# Substitutions in a minibinder against a TIGR00370 family protein

The target is a TIGR00370 family protein from Mycobacteriales, or possibly one domain of it. Its binding site spans strands and loops, mixing aromatic side chains, prolines and charged residues.

Target sequence: MVEVRYDGPDLARVADLLGRSADEVVAAHTGSLWTAQFLGFSPGFAYLTNPGAGLAVPRRPSPRARVPAGSVALGSEYSAVYPSATPGGWQLIGSTDTPLWDPERDPPSPLAPGSLVQFVAVA

Starting binder, 65 residues: SEEERKRERIRRWLKKFRKRNYKYLAELLEELEASGDDSKENEDMKKAIREVLEMILEALKEMDQ

Predicted complex (target, then binder):
């Protein structure tokens, strides 16, 4: 379970691209489980799929130089959580304090292909 | 120091992770290329995997310096 504040700078843009309200985007993102299809370059960055959510959006035309750790994002048909601060062009819809990269854990990241993720909206 | 030991453990774990993920992604890409699936989803997945494979190769080269 990943608690998300849906305060991302791109949430309104995502809603507009989909022809939906921001509340409808949040309801779709939290409404069912996401499955880690494969892992990205960073071990805590999983390409999450949920075909029934209907949240496919293009990446930003110009990527941000720095996306903060904990950013919750959409890109193409995927969602992901940025485990550390990196450049990136995905649409940022929220943020989480859930640690997806913690060097003090063993393993440092909990995600593997097939992992299930439930997002929950919090204030 | 404790900080140096922690940094080296993480570096070793990351190197192992990158090698395992490379193998997993390369096999998945081969499967997707062989599938004959022309969908947008399949093309997006292949593009994403190729990008990640390139990043892994560069990172492994840097770790071997």
């Amino acid at each position: 379970m990943v608690e998300v504040r849906y305060d991302g700078p791109d949430l309104a843009r995502v809603a507009d691209l989909l022809g939906r309200s921001a509340d409808e985007v949040v309801a779709a993102h939290t409404g069912s489980l996401w499955t880690a299809q494969f892992l990205g370059f960073s071990p805590g960055f999983a390409y999450l799929t949920n075909p029934g959510a209907g949240l496919a959006v293009p990446r930003r035309p110009s990527p941000r130089a720095r996306v903060p750790a904990g950013s919750v994002a959409l890109g193409s048909e995927y969602s992901a959580v940025y485990p550390s601060a990196t450049p990136g062009g995905w649409q940022l819809i929220g943020s989480t304090d859930t640690p997806l990269w913690d060097p003090e854990r063993d393993p440092p990241s909990p995600l593997a292909p097939g992992s299930l993720v439930q997002f929950v909206a919090v204030a | 120091s404790e900080e140096e030991r922690k940094r080296e453990r993480i570096r070793r774990w990351l190197k192992k992770f990158r090698k395992r993920n490379y193998k997993y992604l390369a096999e998945l890409l081969e499967e997707l290329e062989a599938s004959g699936d022309d969908s947008k989803e399949n093309e997006d997945m292949k593009k994403a995997i190729r990008e990640v494979l390139e990043m892994i190769l560069e990172a492994l080269k840097e770790m071997d310096q």

The binder meets this site with two helices. Each trial makes substitutions in the baseline, meaning the best binder so far. All structures and outcomes here are computed, and none comes from an experiment.

## Trial 1: R18L and I56L

Does the R18L, I56L variant represent an improvement in binding? No, a regression is predicted.

On helix 1, Leu18 rests against target Phe41, as Arg18 does. On helix 2, Leu56 meets that same ring, which Ile56 only grazes. Arginine's flat, charged end may suit an aromatic partner better than leucine does, but either substitution could be responsible.

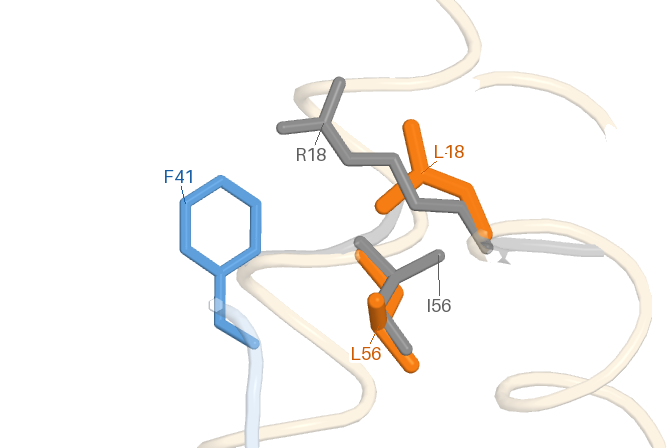
R18L and I56L beside target Phe41, with old side chains gray, new ones orange and target residues blue. The close-ups each come from a single predicted structure, whose polar contacts are dashed; the text counts only contacts that most of the models share.

## Trial 2: F17I and N21I

Up, down or flat: how do F17I and N21I affect predicted binding? Far down.

In the baseline's first helix, Phe17 lies against target Leu39, Ser42 and Pro43, while Asn21 hydrogen-bonds to the backbone of target Leu39 and Gly40. The variant cannot be placed reliably. Isoleucine offers neither a broad ring nor a polar side chain, so both losses may matter.

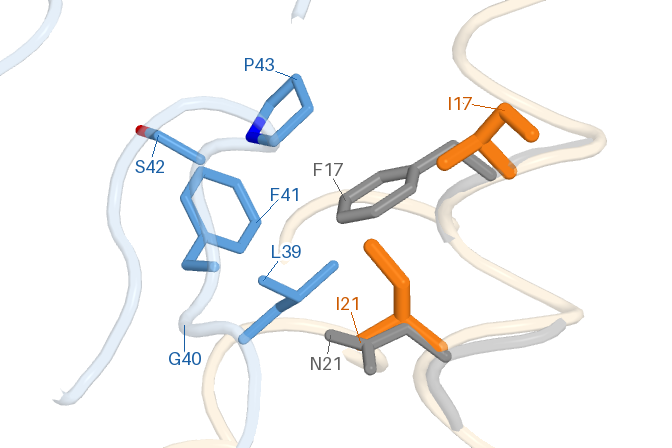
F17I and N21I laid onto the baseline's pose, with target Leu39 through Pro43.

## Trial 3: I10V, R18S, A48V and V52A

What is the impact of I10V, R18S, A48V and V52A on the bound state? It is predicted to be destabilised.

Val10 keeps its contacts with target Trp101 and Pro103, Val48 adds target Tyr78, and binder Ile56 picks up target Gly40. However, Ser18 hardly reaches target Phe41, and Ala52 lets go of target Gly40 and Phe41. Binder Tyr24 and Ala59 lose contacts too. Thinner cover over target Phe41 plausibly outweighs the gains.

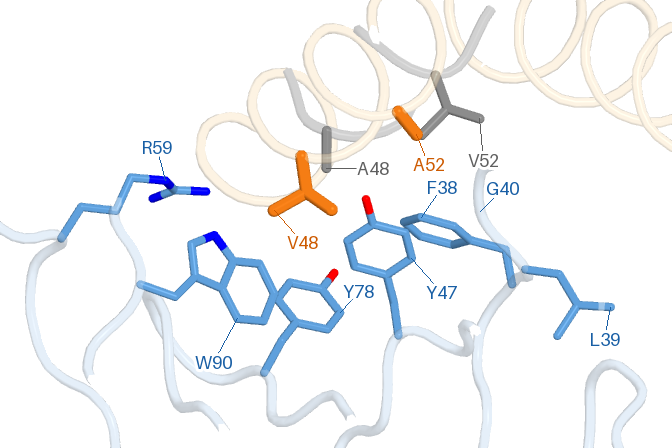
A48V and V52A with nearby target residues, including Phe38, Gly40, Tyr47 and Tyr78.

## Trial 4: K6E

How does K6E affect the binder's recognition of the target? Predicted recognition looks essentially the same.

Reversing this charge on helix 1 removes a salt bridge to target Glu104 and leaves Glu6 just brushing target Pro103. The bridge appears to contribute little. The starting design remains the baseline.

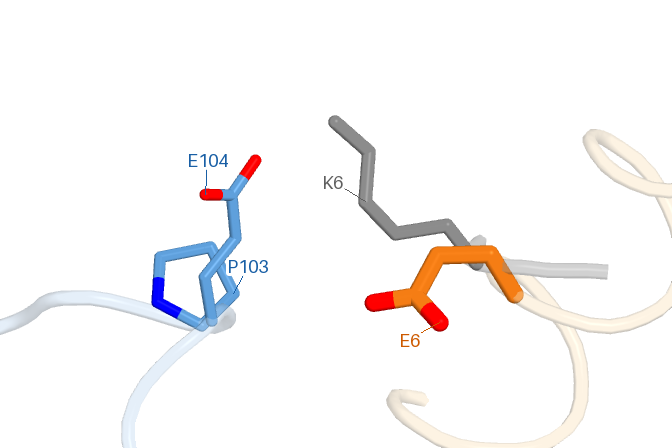
K6E beside target Pro103 and Glu104.

## Trial 5: R18Y

Does R18Y compromise binding relative to the baseline? No, it is a predicted improvement, and it is carried forward.

Tyr18 takes over arginine's contact with target Phe41, and pairing two aromatic rings may give a better fit. Some of the benefit could be indirect: binder Tyr24 gains a hydrogen bond to the backbone of target Gln37 and a contact with target Phe38, although binder Leu14 loses touch with target Trp101.

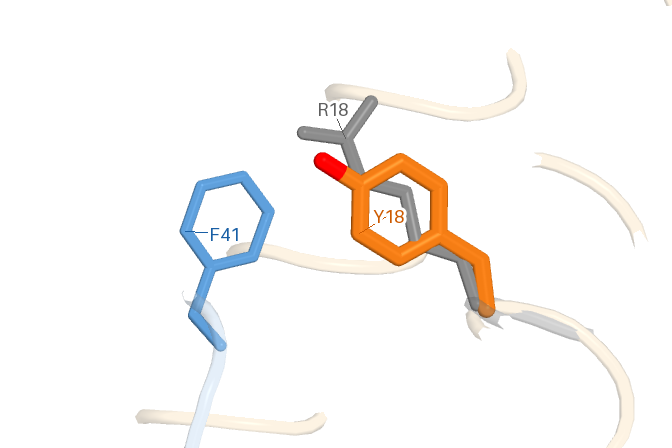
R18Y beside target Phe41.

## Trial 6: N21W

Might the N21W variant be expected to bind more poorly? Yes, far poorer binding is expected.

No dependable bound arrangement emerges. Asparagine's small amide bonds to the target backbone at Leu39 and Gly40, and bulky tryptophan probably can neither reproduce those bonds nor fit the space. Made alone, this substitution shows that position 21 is sensitive in its own right.

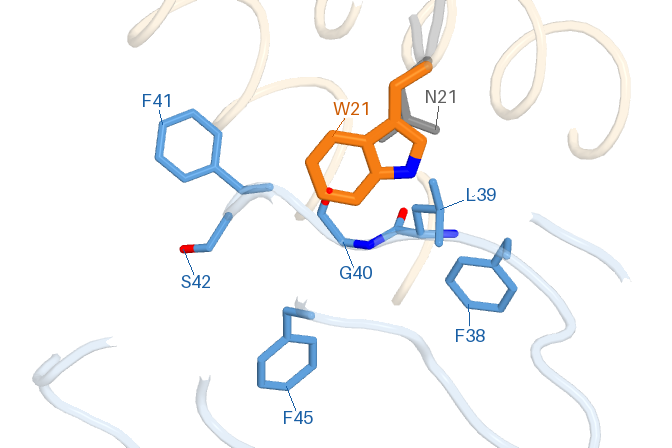
N21W laid onto the baseline's pose, with target Phe38 through Ser42 and Phe45.

## Trial 7: A48V and V52A

Do A48V and V52A together improve binding? No, the prediction is a regression.

On helix 2, Val48 touches the same target residues as alanine, Phe38 and Tyr47, while Ala52 largely withdraws from target Gly40 and Phe41. Elsewhere, binder Arg9 gains a hydrogen bond to the backbone of target Pro103, and binder Asp44 no longer sits close to target Glu77. Lost packing at 52 is the likelier cause, though it is not isolated.

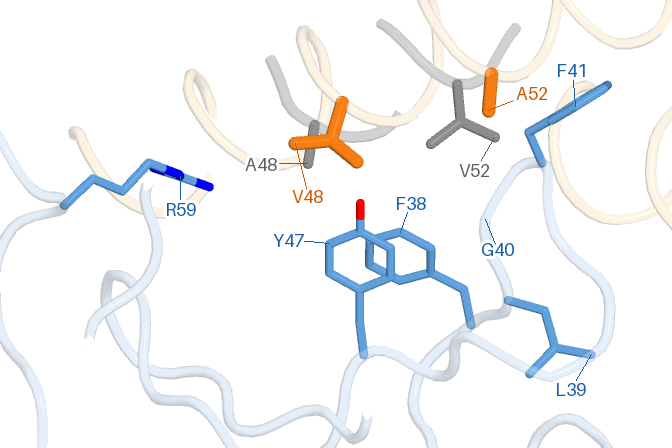
A48V and V52A with target Phe38 through Phe41, Tyr47 and Arg59.

## Trial 8: K6L, Y18I, N21E and A59K

Does predicted binding go up, go down or stay flat with K6L, Y18I, N21E and A59K? Sharply down.

The variant has no trustworthy placement, so only the old contacts offer clues. Lys6 pairs with target Glu104, Tyr18 and Ala59 touch target Phe41, and Asn21 bonds to the target backbone. Charged glutamate cannot donate hydrogen bonds as asparagine does, which makes N21E one suspect among the four.

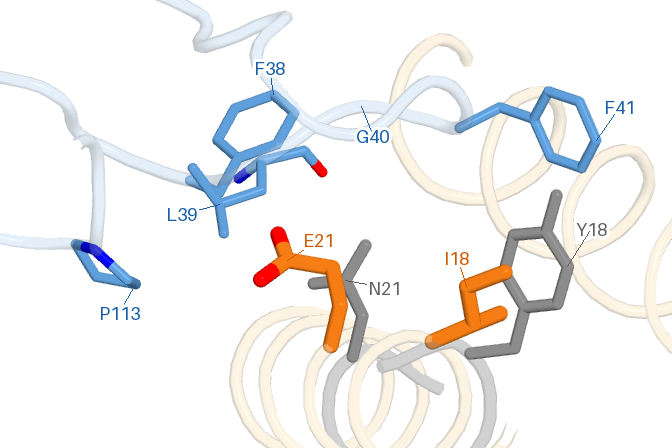
N21E and Y18I laid onto the baseline's pose, with target Phe38 through Phe41 and Pro113.

## Trial 9: L14R and F17V

How would you characterise the impact of L14R and F17V on the bound state? The modelled complex is greatly destabilised.

Binder Leu14 and Phe17 both cover target Pro43, and Phe17 also meets target Ser42. Putting a charge beside that proline while shrinking its aromatic partner probably spoils a nonpolar patch, though the variant's position is too uncertain to show this.

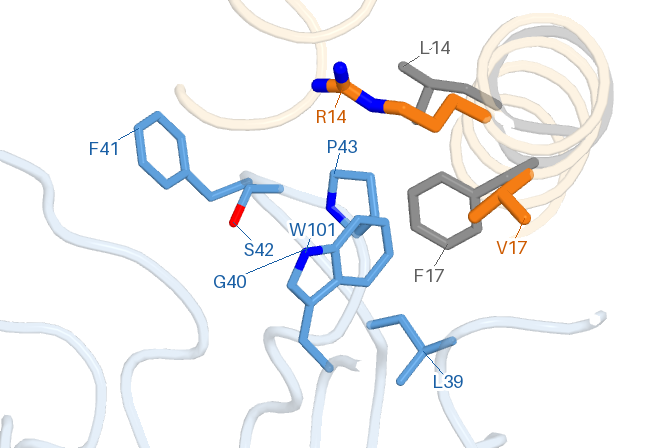
F17V and L14R with target Leu39 through Pro43 and Trp101.

## Trial 10: D44N

What does D44N do to recognition of the target? It looks essentially unchanged in the prediction, so the baseline stays.

Asp44, on helix 2, touches target Ser76 and sits near the like charge of target Glu77. Neutral Asn44 hydrogen-bonds to that glutamate instead. The exchange looks chemically favourable, yet brings no clear gain.

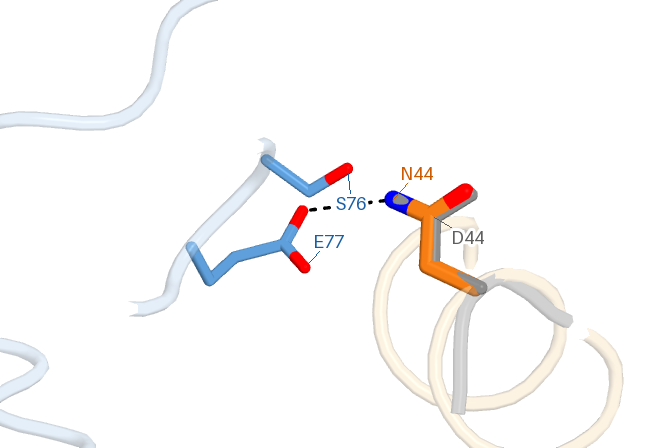
D44N beside target Ser76 and Glu77.

## Trial 11: F17L, E41D, D44T and E51Q

Do F17L, E41D, D44T and E51Q compromise binding? Yes, severely, according to the prediction.

In the baseline, binder Glu41 and Asp44 lie near target Glu77, and binder Glu51 skims target Arg59. The variant finds no convincing pose. Losing the Phe17 ring over target Ser42 and Pro43 would fit trials 2 and 9, but position 17 has never changed alone.

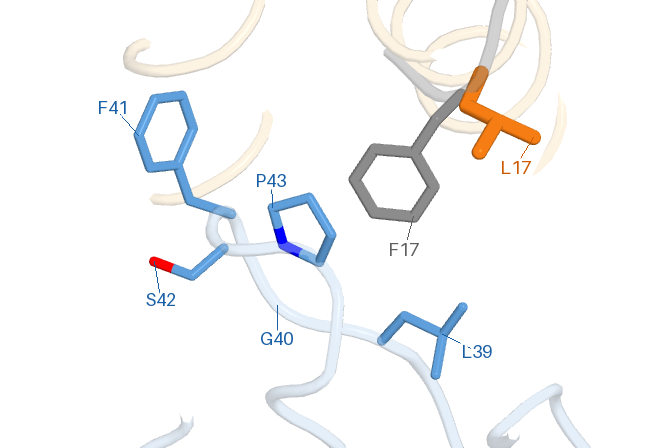
F17L laid onto the baseline's pose, with target Leu39 through Pro43.

## Trial 12: Y24F

Might Y24F weaken binding? No, similar binding is expected, and the baseline stands.

Removing the hydroxyl costs the hydrogen bond to the backbone of target Gln37, but the ring still lies against target Phe38 and Pro113. The ring seems to be the useful part of this helix 1 residue.

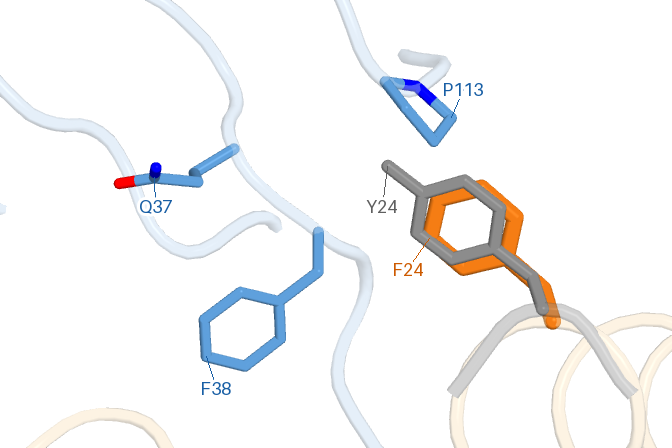
Y24F beside target Gln37, Phe38 and Pro113.

## Trial 13: E3G and E51Q

Does the E3G, E51Q variant represent an improvement? Yes, binding is predicted to improve, and both substitutions join the baseline.

Binder position 3 has no lasting target contact before or after, and Gln51 gives up glutamate's marginal touch on target Arg59. Binder Arg9 gains a hydrogen bond to the backbone of target Pro103, but that bond also appears in the poorer variant of trial 7. The contacts leave this gain unexplained.

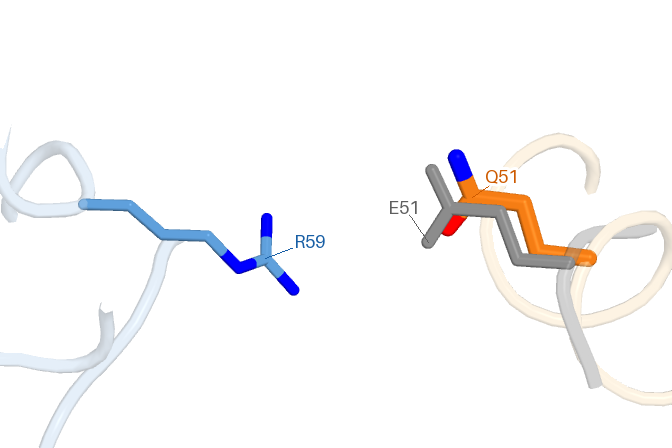
E51Q with target Arg59.

## Trial 14: Y24F, D44E, A48I and M55K

Up, down or flat: where do Y24F, D44E, A48I and M55K take predicted binding? Up, and all four are carried forward.

Glu44, one carbon longer than aspartate, trades closeness to target Glu77 for a salt bridge with target Arg59 and a hydrogen bond to target Ser76. Ile48 keeps target Phe38 and Tyr47 and extends to Tyr78. Lys55 lies against target Phe41 as methionine does, and Phe24 again keeps its packing without the hydrogen bond. Better charge pairing at 44 and fuller packing at 48 are plausible causes, but neither is tested alone.

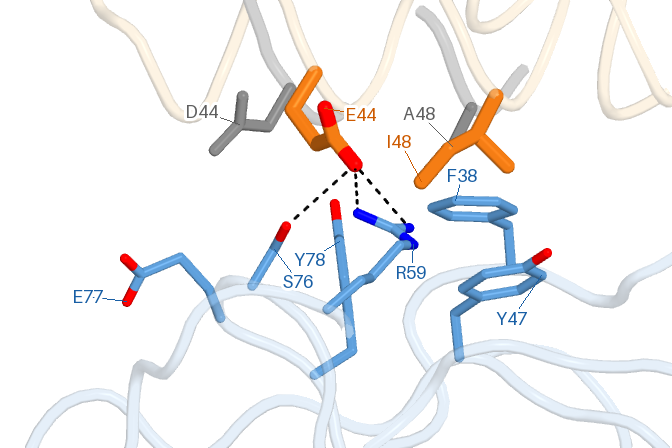
A48I and D44E with target Phe38, Tyr47, Arg59, Ser76, Glu77 and Tyr78.

## Trial 15: K15R

What impact does K15R have on the bound state? It is predicted to be about as stable, so Lys15 stays.

Neither side chain at this helix 1 position engages the target steadily, and the positive charge is conserved. Binder Ile56 loses its contact with target Phe41 at no evident cost.

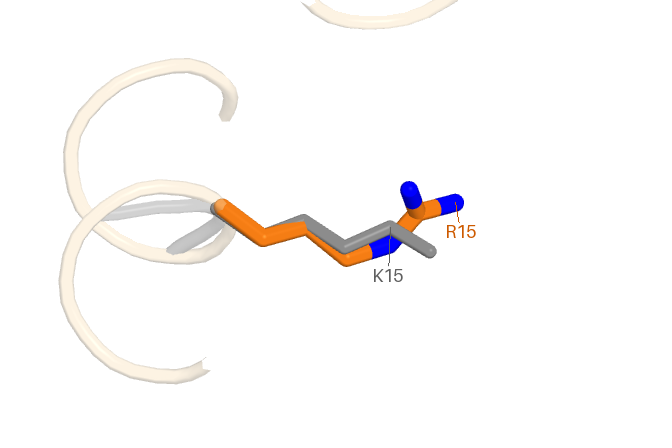
K15R, with no target residue near enough to draw.

## Trial 16: V52I

How well does the binder recognise the target after V52I? About as well as before, by prediction, so Val52 stays.

Ile52 keeps valine's contacts with target Gly40 and Phe41 and adds target Phe38 and Tyr47. Valine may already fill this space adequately, since touching more residues brings no clear benefit.

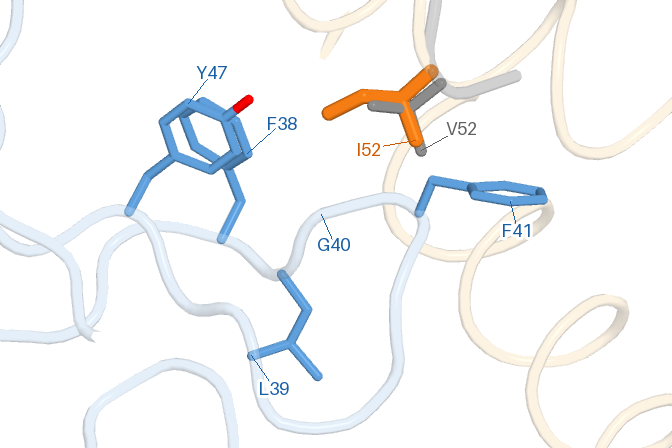
V52I with target Phe38 through Phe41 and Tyr47.

## The resulting design

The best design comes from trial 14 and carries E3G, R18Y, Y24F, D44E, A48I, E51Q and M55K. It is predicted to bind far better than the starting design, through a confidently modelled interface.

Final sequence: SEGERKRERIRRWLKKFYKRNYKFLAELLEELEASGDDSKENEEMKKIIRQVLEKILEALKEMDQ

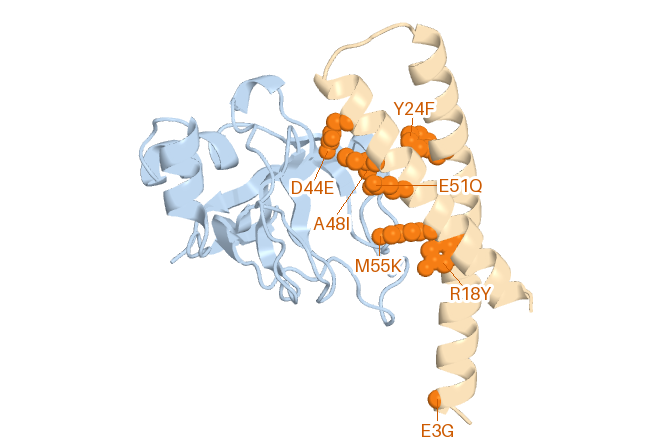
The final complex, with the target pale blue, the binder pale orange and side chains that differ from the start as orange spheres.

## What this target wants from a binder

On helix 1, the predictions favour asparagine at 21, bonded to the backbone of target Leu39 and Gly40. They also favour aromatic rings around it: Phe17 over target Pro43, Tyr18 against target Phe41, and either tyrosine or phenylalanine at 24 against target Phe38 and Pro113. Binder Trp13 meets target Pro43, Trp101 and Pro108, but its importance is untested.

On helix 2, they favour valine or isoleucine at 52. Glu44, reaching target Arg59, and Ile48, among the target's aromatic rings, are supported only as part of a group of substitutions.

The clearest thing to avoid is replacing Asn21. Combined trials also warn against losing the ring at 17, placing a charge at 14 or shrinking 52 to alanine. By contrast, the salt bridge at binder position 6 and the hydroxyl at 24 can each go with little predicted effect.